# Nanobody substitutions at a DUF695 domain interface

The site on this DUF695 domain-containing protein from Cytophagales posed a mixed chemical problem: a binder had to cover aromatic and aliphatic side chains, spread over strands and loops, while accommodating nearby charges and exposed backbone. All structures and binding outcomes described here were computed, not measured.

Target sequence, possibly one domain of the protein: MTHPFYEFTIHNEALRFEFISVSQRVIRKVIVYQKLPFPNAYNLALGDIDEQGKADFEVTSDNGDRDYILATVIQTLIAFFEKHPRATVFITGSTPSRTRLYQAVIARELAEIQKRFEISGVTEMGDEPFRKGAPYKAFVISPK

Starting nanobody (VHH) sequence: EVQLVESGGGLVQAGGSLRLSCVASGINIEDDMLAWYRQPPGNERDWVATILFGLTFYADSVKGRFTVSRDNAKNTLYLQMNSLEPEDTATYYCWDHDNDIWGQGTLVTVSS

Co-folded model of the target and the binder:
């Protein structure tokens, strides 16, 4: 990817990544790979960090820098899979609008993502290789 | 106000079948990652099965015997358990990952 990304700090054996989004505002952000209750599975969550250091994953501020955020997420995926090479990462939107946002971003960068990762879209019928324009409910990312 | 309620547990002979239900109220579960866990007597909770939309995952010990499903119109998660073994004896819990809410559990006893 040729897009610039935010420099981040790595915590918890590459399960937590903190950075500062600097655009319309200055927003402390966190990316967390949450261990799911079945083997080798993690949920990717993006959130904001408040003044007390608490992360909020339910409401994520839009700072007008979505391409920088995606590029940052991709870099954290690289670091995460270096530490957790057998893992599978799930991405779900908390709302249909957030899911469509994630899908649009993934579709724009699909060629770059596919250089390093396998990415699938999830439907009510199961999963399939990600296709631009298909109606997905969630996304699954794994190393090639 | 927000709760998950399991039902359908009971006593069943080995080789038998049972269907568990988990009815959600106060939340809509159709977009959530949902799971079944079980806690055998005197042991920790073990993962059994997970569903996210049409995608399902199973613990090796139940694969091919158990089927997780859901009915969004009824806001209900199901676990169909076939070919039951005494080792399947446990209290079964449903869990909504997205809201981090557990049900109270339903006891399944499989007799030999």
């Amino acid at each position: 990817m040729t897009h610039p990304f935010y420099e981040f700090t790595i915590h918890n054996e590459a399960l937590r990544f903190e950075f500062i989004s600097v655009s319309q505002r200055v927003i402390r952000k966190v990316i967390v790979y949450q261990k799911l209750p079945f083997p080798n599975a993690y949920n990717l969550a993006l959130g904001d960090i408040d003044e007390q250091g608490k992360a909020d994953f339910e409401v994520t501020s839009d700072n007008g820098d979505r391409d920088y955020i995606l590029a940052t997420v991709i870099q954290t995926l690289i670091a995460f899979f270096e530490k957790h090479p057998r893992a599978t990462v799930f991405i779900t939107g908390s709302t249909p609008s957030r899911t469509r946002l994630y899908q649009a971003v993934i579709a724009r960068e699909l060629a770059e993502i596919q250089k390093r990762f396998e990415i699938s879209g999830v439907t009510e019928m199961g999963d399939e290789p990600f296709r631009k324009g298909a109606p997905y409910k969630a996304f699954v990312i794994s190393p090639k | 106000e927000v709760q998950l309620v399991e039902s359908g547990g009971g006593l069943v002979q080995a080789g038998g079948s049972l269907r568990l239900s988990c009815v959600a109220s106060g939340i809509n579960i159709e977009d959530d990652m949902l799971a079944w866990y079980r806690q055998p007597p005197g042991n920790e909770r073990d993962w059994v099965a997970t569903i996210l939309f049409g995608l399902t995952f199973y613990a090796d010990s139940v694969k091919g015997r158990f089927t997780v499903s859901r009915d969004n119109a009824k806001n209900t998660l199901y676990l169909q358990m076939n070919s039951l073994e005494p080792e399947d004896t446990a209290t079964y819990y449903c869990w909504d990952h997205d809201n981090d809410i557990w049900g109270q559990g339903t006891l399944v006893t499989v007799s030999s």

Residues were numbered sequentially along each chain, not by an antibody scheme. In the starting model, binder Met33, Tyr37, Trp47, Thr50, Trp95 and His97 gathered around the target loop from Leu36 to Pro39, and binder Phe57 lay against target Phe38 and Phe90. Phe53, Gly54 and Leu55 in the binder's CDR2 met the target segment from Val122 to Asp127, while framework Arg70 formed a salt bridge with target Glu124. Each step was made from, and compared with, the baseline, meaning the best design up to that point.

1. Thr50Ile was predicted to impair binding severely. Thr50, in CDR2, had rested against target Phe38, but the variant could not be placed reliably on the target. Isoleucine is branched like threonine but is larger and lacks the hydroxyl, so crowding or the loss of that polar group may have been responsible. The starting design remained the baseline.

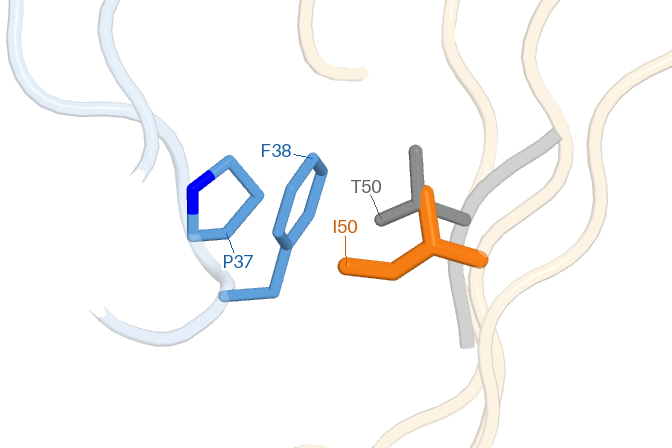
Thr50Ile beside target Pro37 and Phe38, with the old side chain in gray, the new one in orange and target residues in blue. These views use one predicted model apiece and draw its polar contacts as dashes; a bond that most other predictions lack is treated as absent in the text.

2. With Phe57Ile and Asp98Arg together, the modelled interaction got stronger. Ile57 touched target Phe38 and Phe90, as phenylalanine had, keeping a hydrocarbon side chain against both rings. Position 98 in CDR3 reversed its charge but had no persistent target contact in either form. The contacts did not explain the gain, and both substitutions were carried forward.

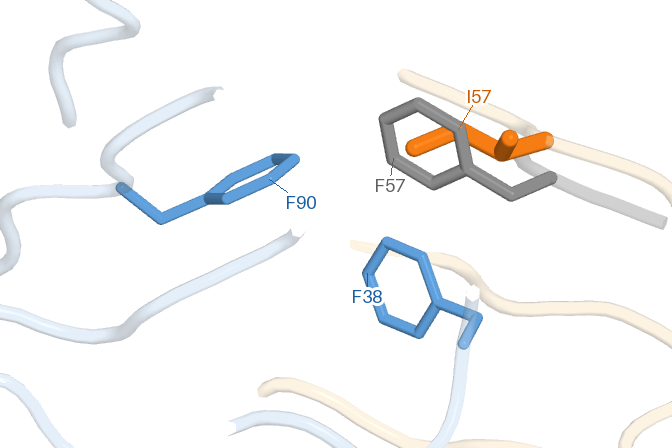
Phe57Ile beside target Phe38 and Phe90.

3. Phe53Tyr with His97Phe had a positive predicted effect, and both entered the baseline. Tyr53 kept the contacts with target Val122, Glu124, Lys137 and Ala138, and Phe97 kept those with target Leu36 and Asn43. A hydroxyl plausibly suited the partly charged surroundings of Tyr53, and a less polar ring may have suited the target leucine, but the two effects were not separated.

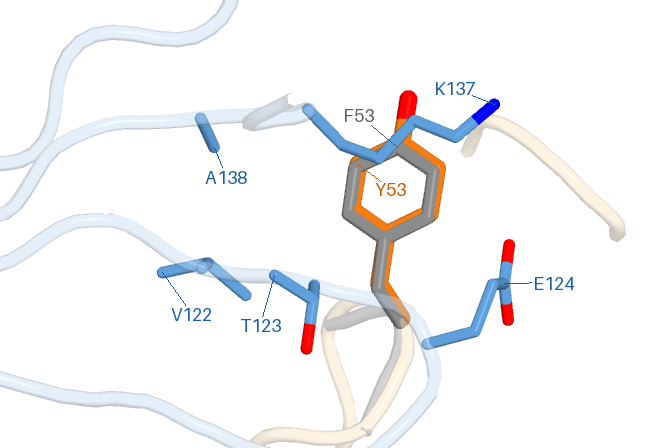
Phe53Tyr among target Val122, Thr123, Glu124, Lys137 and Ala138.

4. Ile57Phe, a return to the original residue, was predicted to improve binding and was retained. Both side chains met target Phe38 and Phe90, but the ring probably fitted this aromatic pair better. Binder Trp47, Leu52 and Leu55 gained contacts with target Pro37, Phe90 and Gly126, respectively. Binder Met33 left target Phe90, and binder Tyr37 lost a hydrogen bond to the target Pro37 backbone. Isoleucine had been accepted as half of a pair in step 2, yet phenylalanine was preferred in this direct comparison.

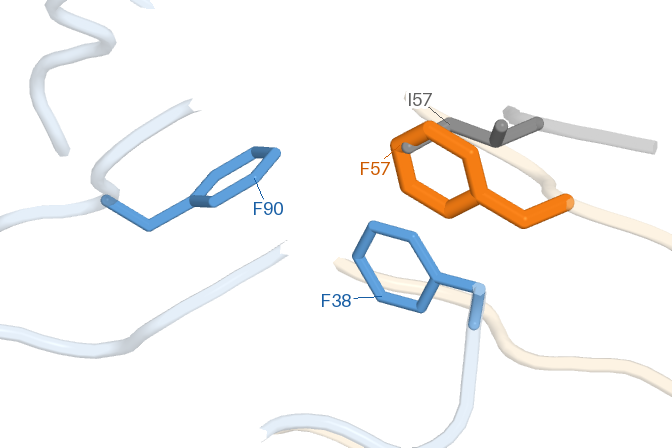
Ile57Phe beside target Phe38 and Phe90.

5. Phe57Trp with Trp95Asp made the modelled interaction much weaker, and neither was kept. Trp57 still reached target Phe38 and Phe90, whereas Asp95 in CDR3 lost the packing that tryptophan had provided on target Pro37. New contacts, including a hydrogen bond from binder Trp47 to that proline's backbone, did not compensate. Aromatic faces pack well on proline, so replacing one with a carboxylate was a plausible cost, although the bulk of Trp57 could also have contributed.

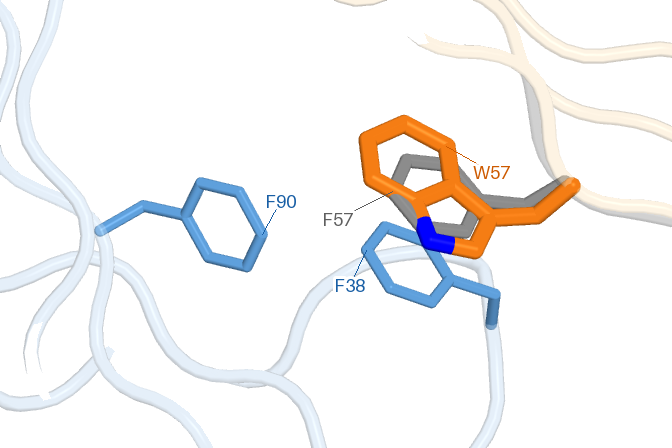
Phe57Trp beside target Phe38 and Phe90.

6. Phe57Ala was expected to hurt binding greatly and was discarded. Alanine still touched target Phe38 but no longer reached target Phe90. Binder Trp47 also lost target Phe38, and binder Tyr53 lost target Ala138, although binder Met33 gained contacts with target Pro37 and Phe38. A methyl group was apparently too small to span the two target rings.

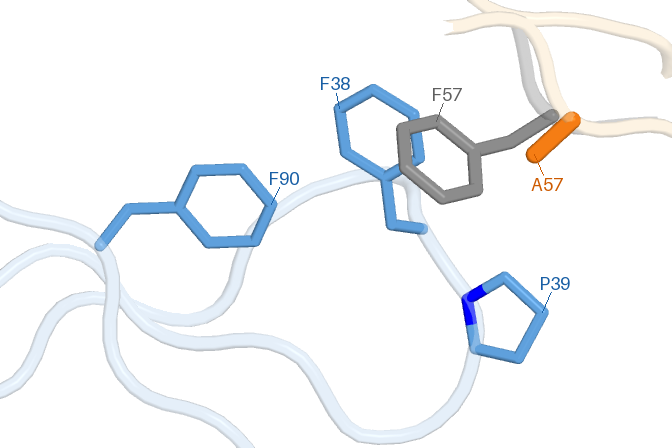
Phe57Ala near target Phe38, Pro39 and Phe90.

7. The predicted effect of Gly54His with Phe97Leu was strongly negative, leaving the baseline unchanged. Gly54 had made a backbone-to-backbone hydrogen bond with target Thr123, and Phe97 had lain against target Leu36 and Asn43. The variant gave no dependable binding geometry. Glycine allows close approaches and backbone angles that other residues resist, so histidine may have disturbed the pairing, but its effect was not isolated.

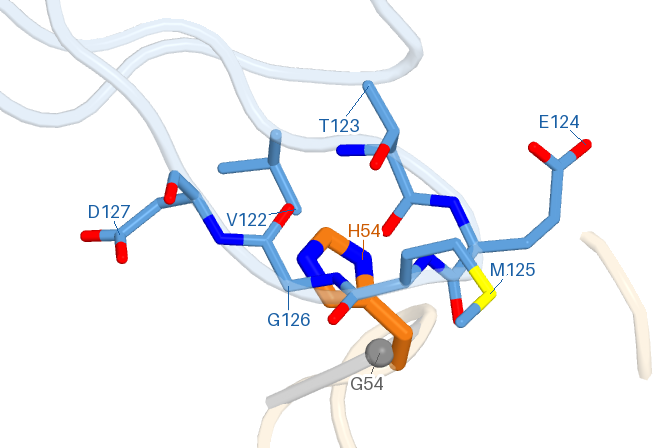
Gly54His, with the variant superimposed on the earlier design's pose, beside target Val122 through Asp127.

8. Thr50Ile combined with Leu55Ser was predicted to impair binding sharply and was dropped. In the baseline, Thr50 touched target Phe38, and Leu55 covered target Val122, Gly126 and Asp127. The variant's placement was too uncertain to assign contacts. Since Thr50Ile had already fared badly alone, this step said little about serine itself.

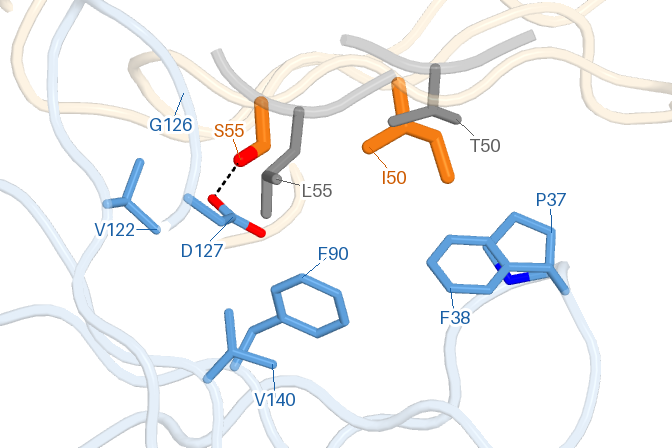
Leu55Ser and Thr50Ile with target Pro37, Phe38, Phe90, Val122, Gly126, Asp127 and Val140.

9. Leu55Asn alone left the modelled interaction far weaker and was not adopted. Leucine's contacts with target Val122, Gly126 and Asp127 gave way to a model with no trustworthy bound arrangement. Asparagine resembles leucine in shape but ends in a polar amide, which suggested that nonpolar surface against the target valine mattered here.

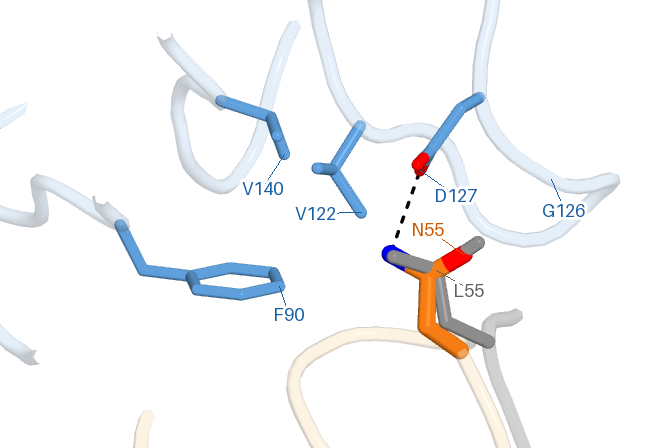
Leu55Asn near target Phe90, Val122, Gly126, Asp127 and Val140.

10. Thr50Ser and Gly54Leu together were expected to hurt binding substantially, so the baseline stood. Neither the Thr50 contact with target Phe38 nor the Gly54 hydrogen bond to target Thr123 could be assessed in the poorly defined complex. Serine removed a methyl group, while leucine added bulk where two backbones met, and either might have been costly.

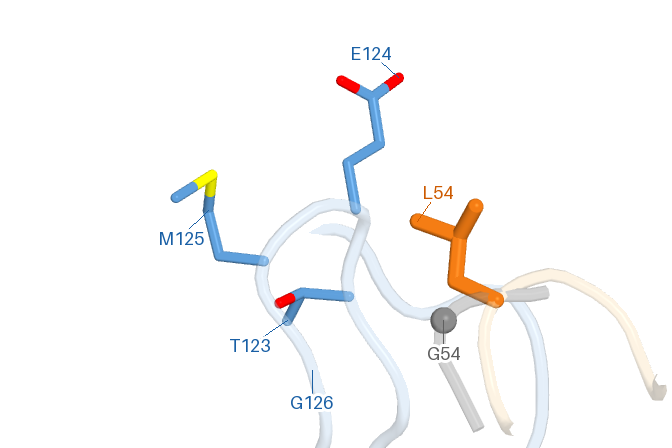
Gly54Leu beside target Thr123, Glu124, Met125 and Gly126.

11. Asp32His was expected to help binding and became part of the baseline. Neither residue at this CDR1 position made a lasting target contact, but binder Phe97 now also reached target Gln34. Removing a negative charge or adjusting the neighbouring loops may have acted indirectly, though the contacts did not establish a mechanism.

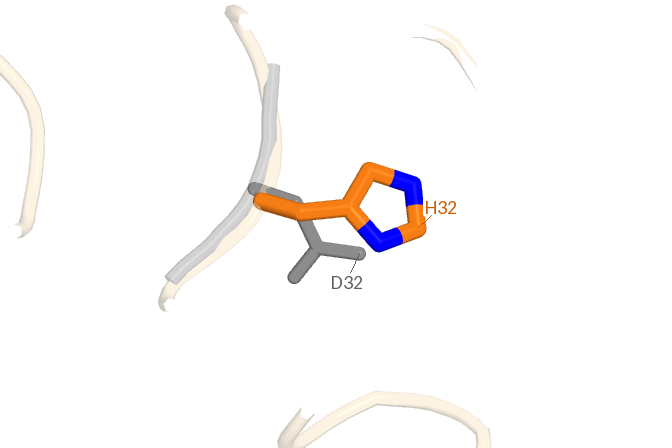
Asp32His on the binder, with no target residue near enough to be drawn.

12. After Phe97Gln, the modelled interaction became much weaker, and phenylalanine was retained. The ring had touched target Gln34, Leu36 and Asn43, of which glutamine kept only Leu36. Binder Leu52 also lost target Thr92, and binder Glu30 came near the like-charged target Glu124. A flexible amide seemed a poor replacement for a broad ring, even beside two polar target residues.

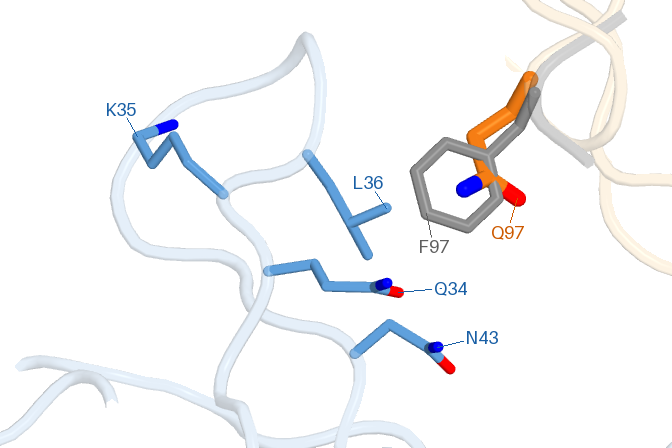
Phe97Gln near target Gln34, Lys35, Leu36 and Asn43.

13. Gly54Ile had a large negative predicted effect and was set aside. Isoleucine lay against target Glu124, Met125 and Gly126, but the backbone hydrogen bond to target Thr123 disappeared. Target Glu124 lost both its salt bridge with binder Arg70 and its contact with binder Tyr53, and binder Leu55 left target Gly126. The added side chain probably pushed the backbones out of register, costing more than its own packing supplied.

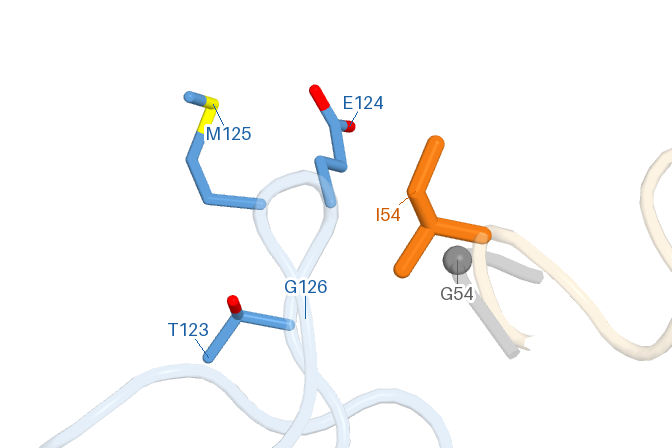
Gly54Ile beside target Thr123, Glu124, Met125 and Gly126.

14. Leu55Val with Phe97Leu was predicted to impair binding markedly, and neither was carried forward. Val55 lost leucine's hold on target Val122, Gly126 and Asp127. Leu97 still met target Gln34, Leu36 and Asn43 and added a backbone hydrogen bond to that glutamine. The binder shifted, with its Arg98 and Asn99 hydrogen bonding to the target Gly93 backbone and target Glu58, respectively, while its Asp96 approached the same glutamate. Valine's shorter reach may have loosened CDR2, but neither substitution was tested alone.

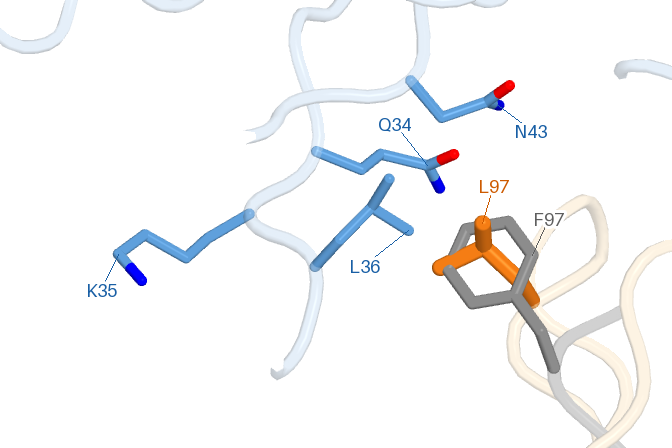
Phe97Leu near target Gln34, Lys35, Leu36 and Asn43.

15. Tyr53Phe with Phe97Ile weakened the modelled interaction, and the baseline was kept. Phe53 held target Glu124, Lys137 and Ala138 but lost target Val122, while Ile97 held target Gln34 and Leu36 but lost target Asn43. Binder Trp47 and Trp95 also parted from target Pro39 and Pro37, respectively. Reduced coverage at either substituted position could have accounted for the decline.

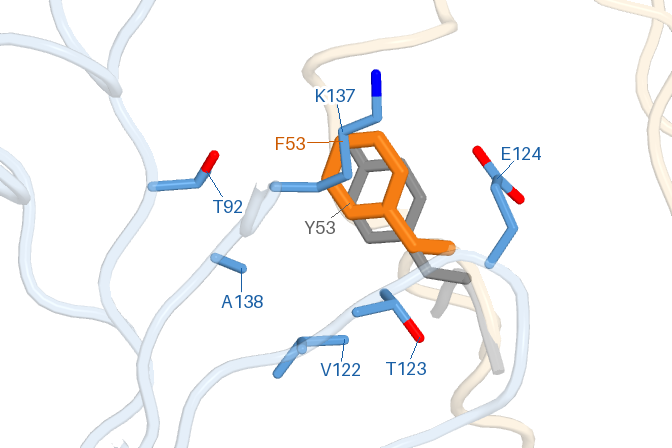
Tyr53Phe among target Thr92, Val122, Thr123, Glu124, Lys137 and Ala138.

16. Leu55Phe was expected to hurt binding badly and was rejected. The ring kept target Val122 and Asp127, lost target Gly126 and reached target Phe90 and Val140. Binder Glu30 gained a salt bridge with target Lys137, but binder Tyr53 and Arg70 both lost target Glu124, and binder Leu52 lost target Thr92. The larger side chain probably displaced its neighbours, suggesting that hydrophobicity alone was insufficient here.

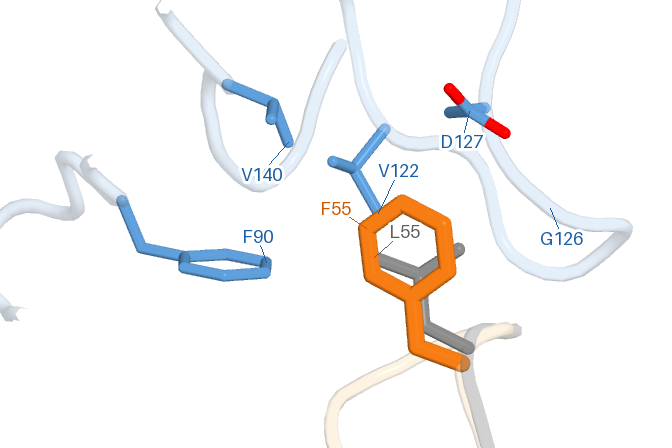
Leu55Phe near target Phe90, Val122, Gly126, Asp127 and Val140.

17. For Leu55Ala with Phe57Tyr, the predicted effect was strongly negative, and the pair was not kept. Where leucine had covered target Val122, Gly126 and Asp127, alanine only grazed target Val122, Thr123 and Gly126. Tyr57 preserved the contacts with target Phe38 and Phe90. Lost packing at binder position 55 was a plausible cause, although a penalty from the added hydroxyl could not be excluded.

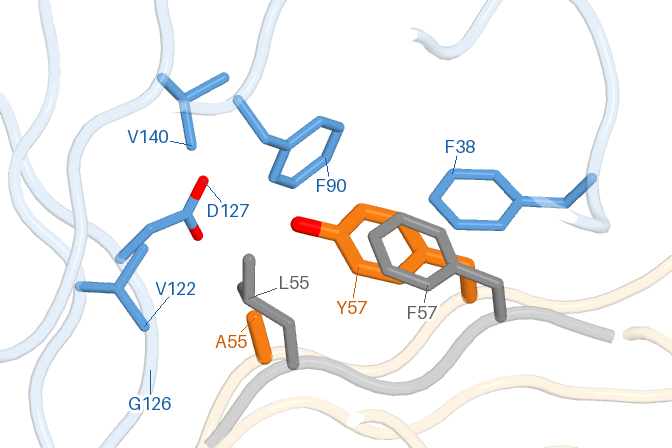
Leu55Ala and Phe57Tyr with target Phe38, Phe90, Val122, Gly126, Asp127 and Val140.

The best design overall came from step 11 and differed from the start by Asp32His, Phe53Tyr, His97Phe and Asp98Arg. Its modelled interaction was far stronger than that of the starting design, and its interface was predicted with confidence.

Final nanobody sequence: EVQLVESGGGLVQAGGSLRLSCVASGINIEDHMLAWYRQPPGNERDWVATILYGLTFYADSVKGRFTVSRDNAKNTLYLQMNSLEPEDTATYYCWDFRNDIWGQGTLVTVSS

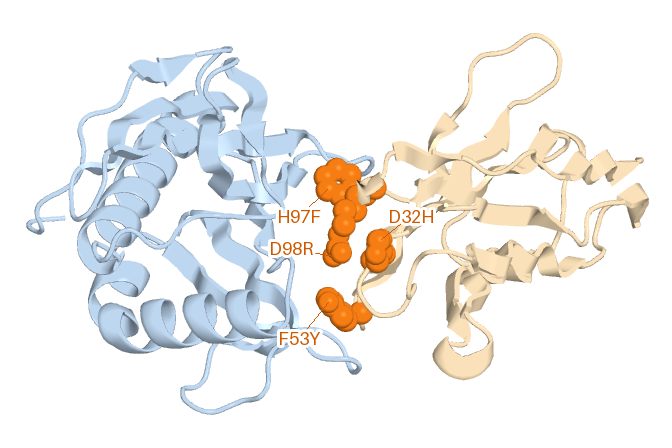
The whole final complex, with the target in pale blue, the binder in pale orange and the side chains that differ from the start as orange spheres.

Against this target, the predictions favored aromatic cover for the loop from Leu36 to Pro39 and its neighbours. Binder Tyr37, Trp47 and Trp95 surrounded target Pro37. Phenylalanine at binder position 57 spanned target Phe38 and Phe90 and was preferred to isoleucine or alanine, while phenylalanine at position 97 covered target Gln34, Leu36 and Asn43 and was preferred to glutamine.

Along target Val122 to Asp127, the models favored a close fit: glycine at binder position 54 for backbone pairing with target Thr123, leucine at 55 for nonpolar packing of moderate size, and an intact salt bridge from binder Arg70 to target Glu124. Binder Thr50 was best left in place against target Phe38. Binder His32 was favored without steady contact, whereas binder Tyr53 and Arg98 were supported only in combinations. The predictions argued against bulky side chains at binder position 54, polar or aromatic replacements at 55 and isoleucine at 50, and, from paired substitutions only, against shortening Leu55 or placing aspartate at 95. New contacts were not expected to help when they came at the cost of the existing CDR2 fit.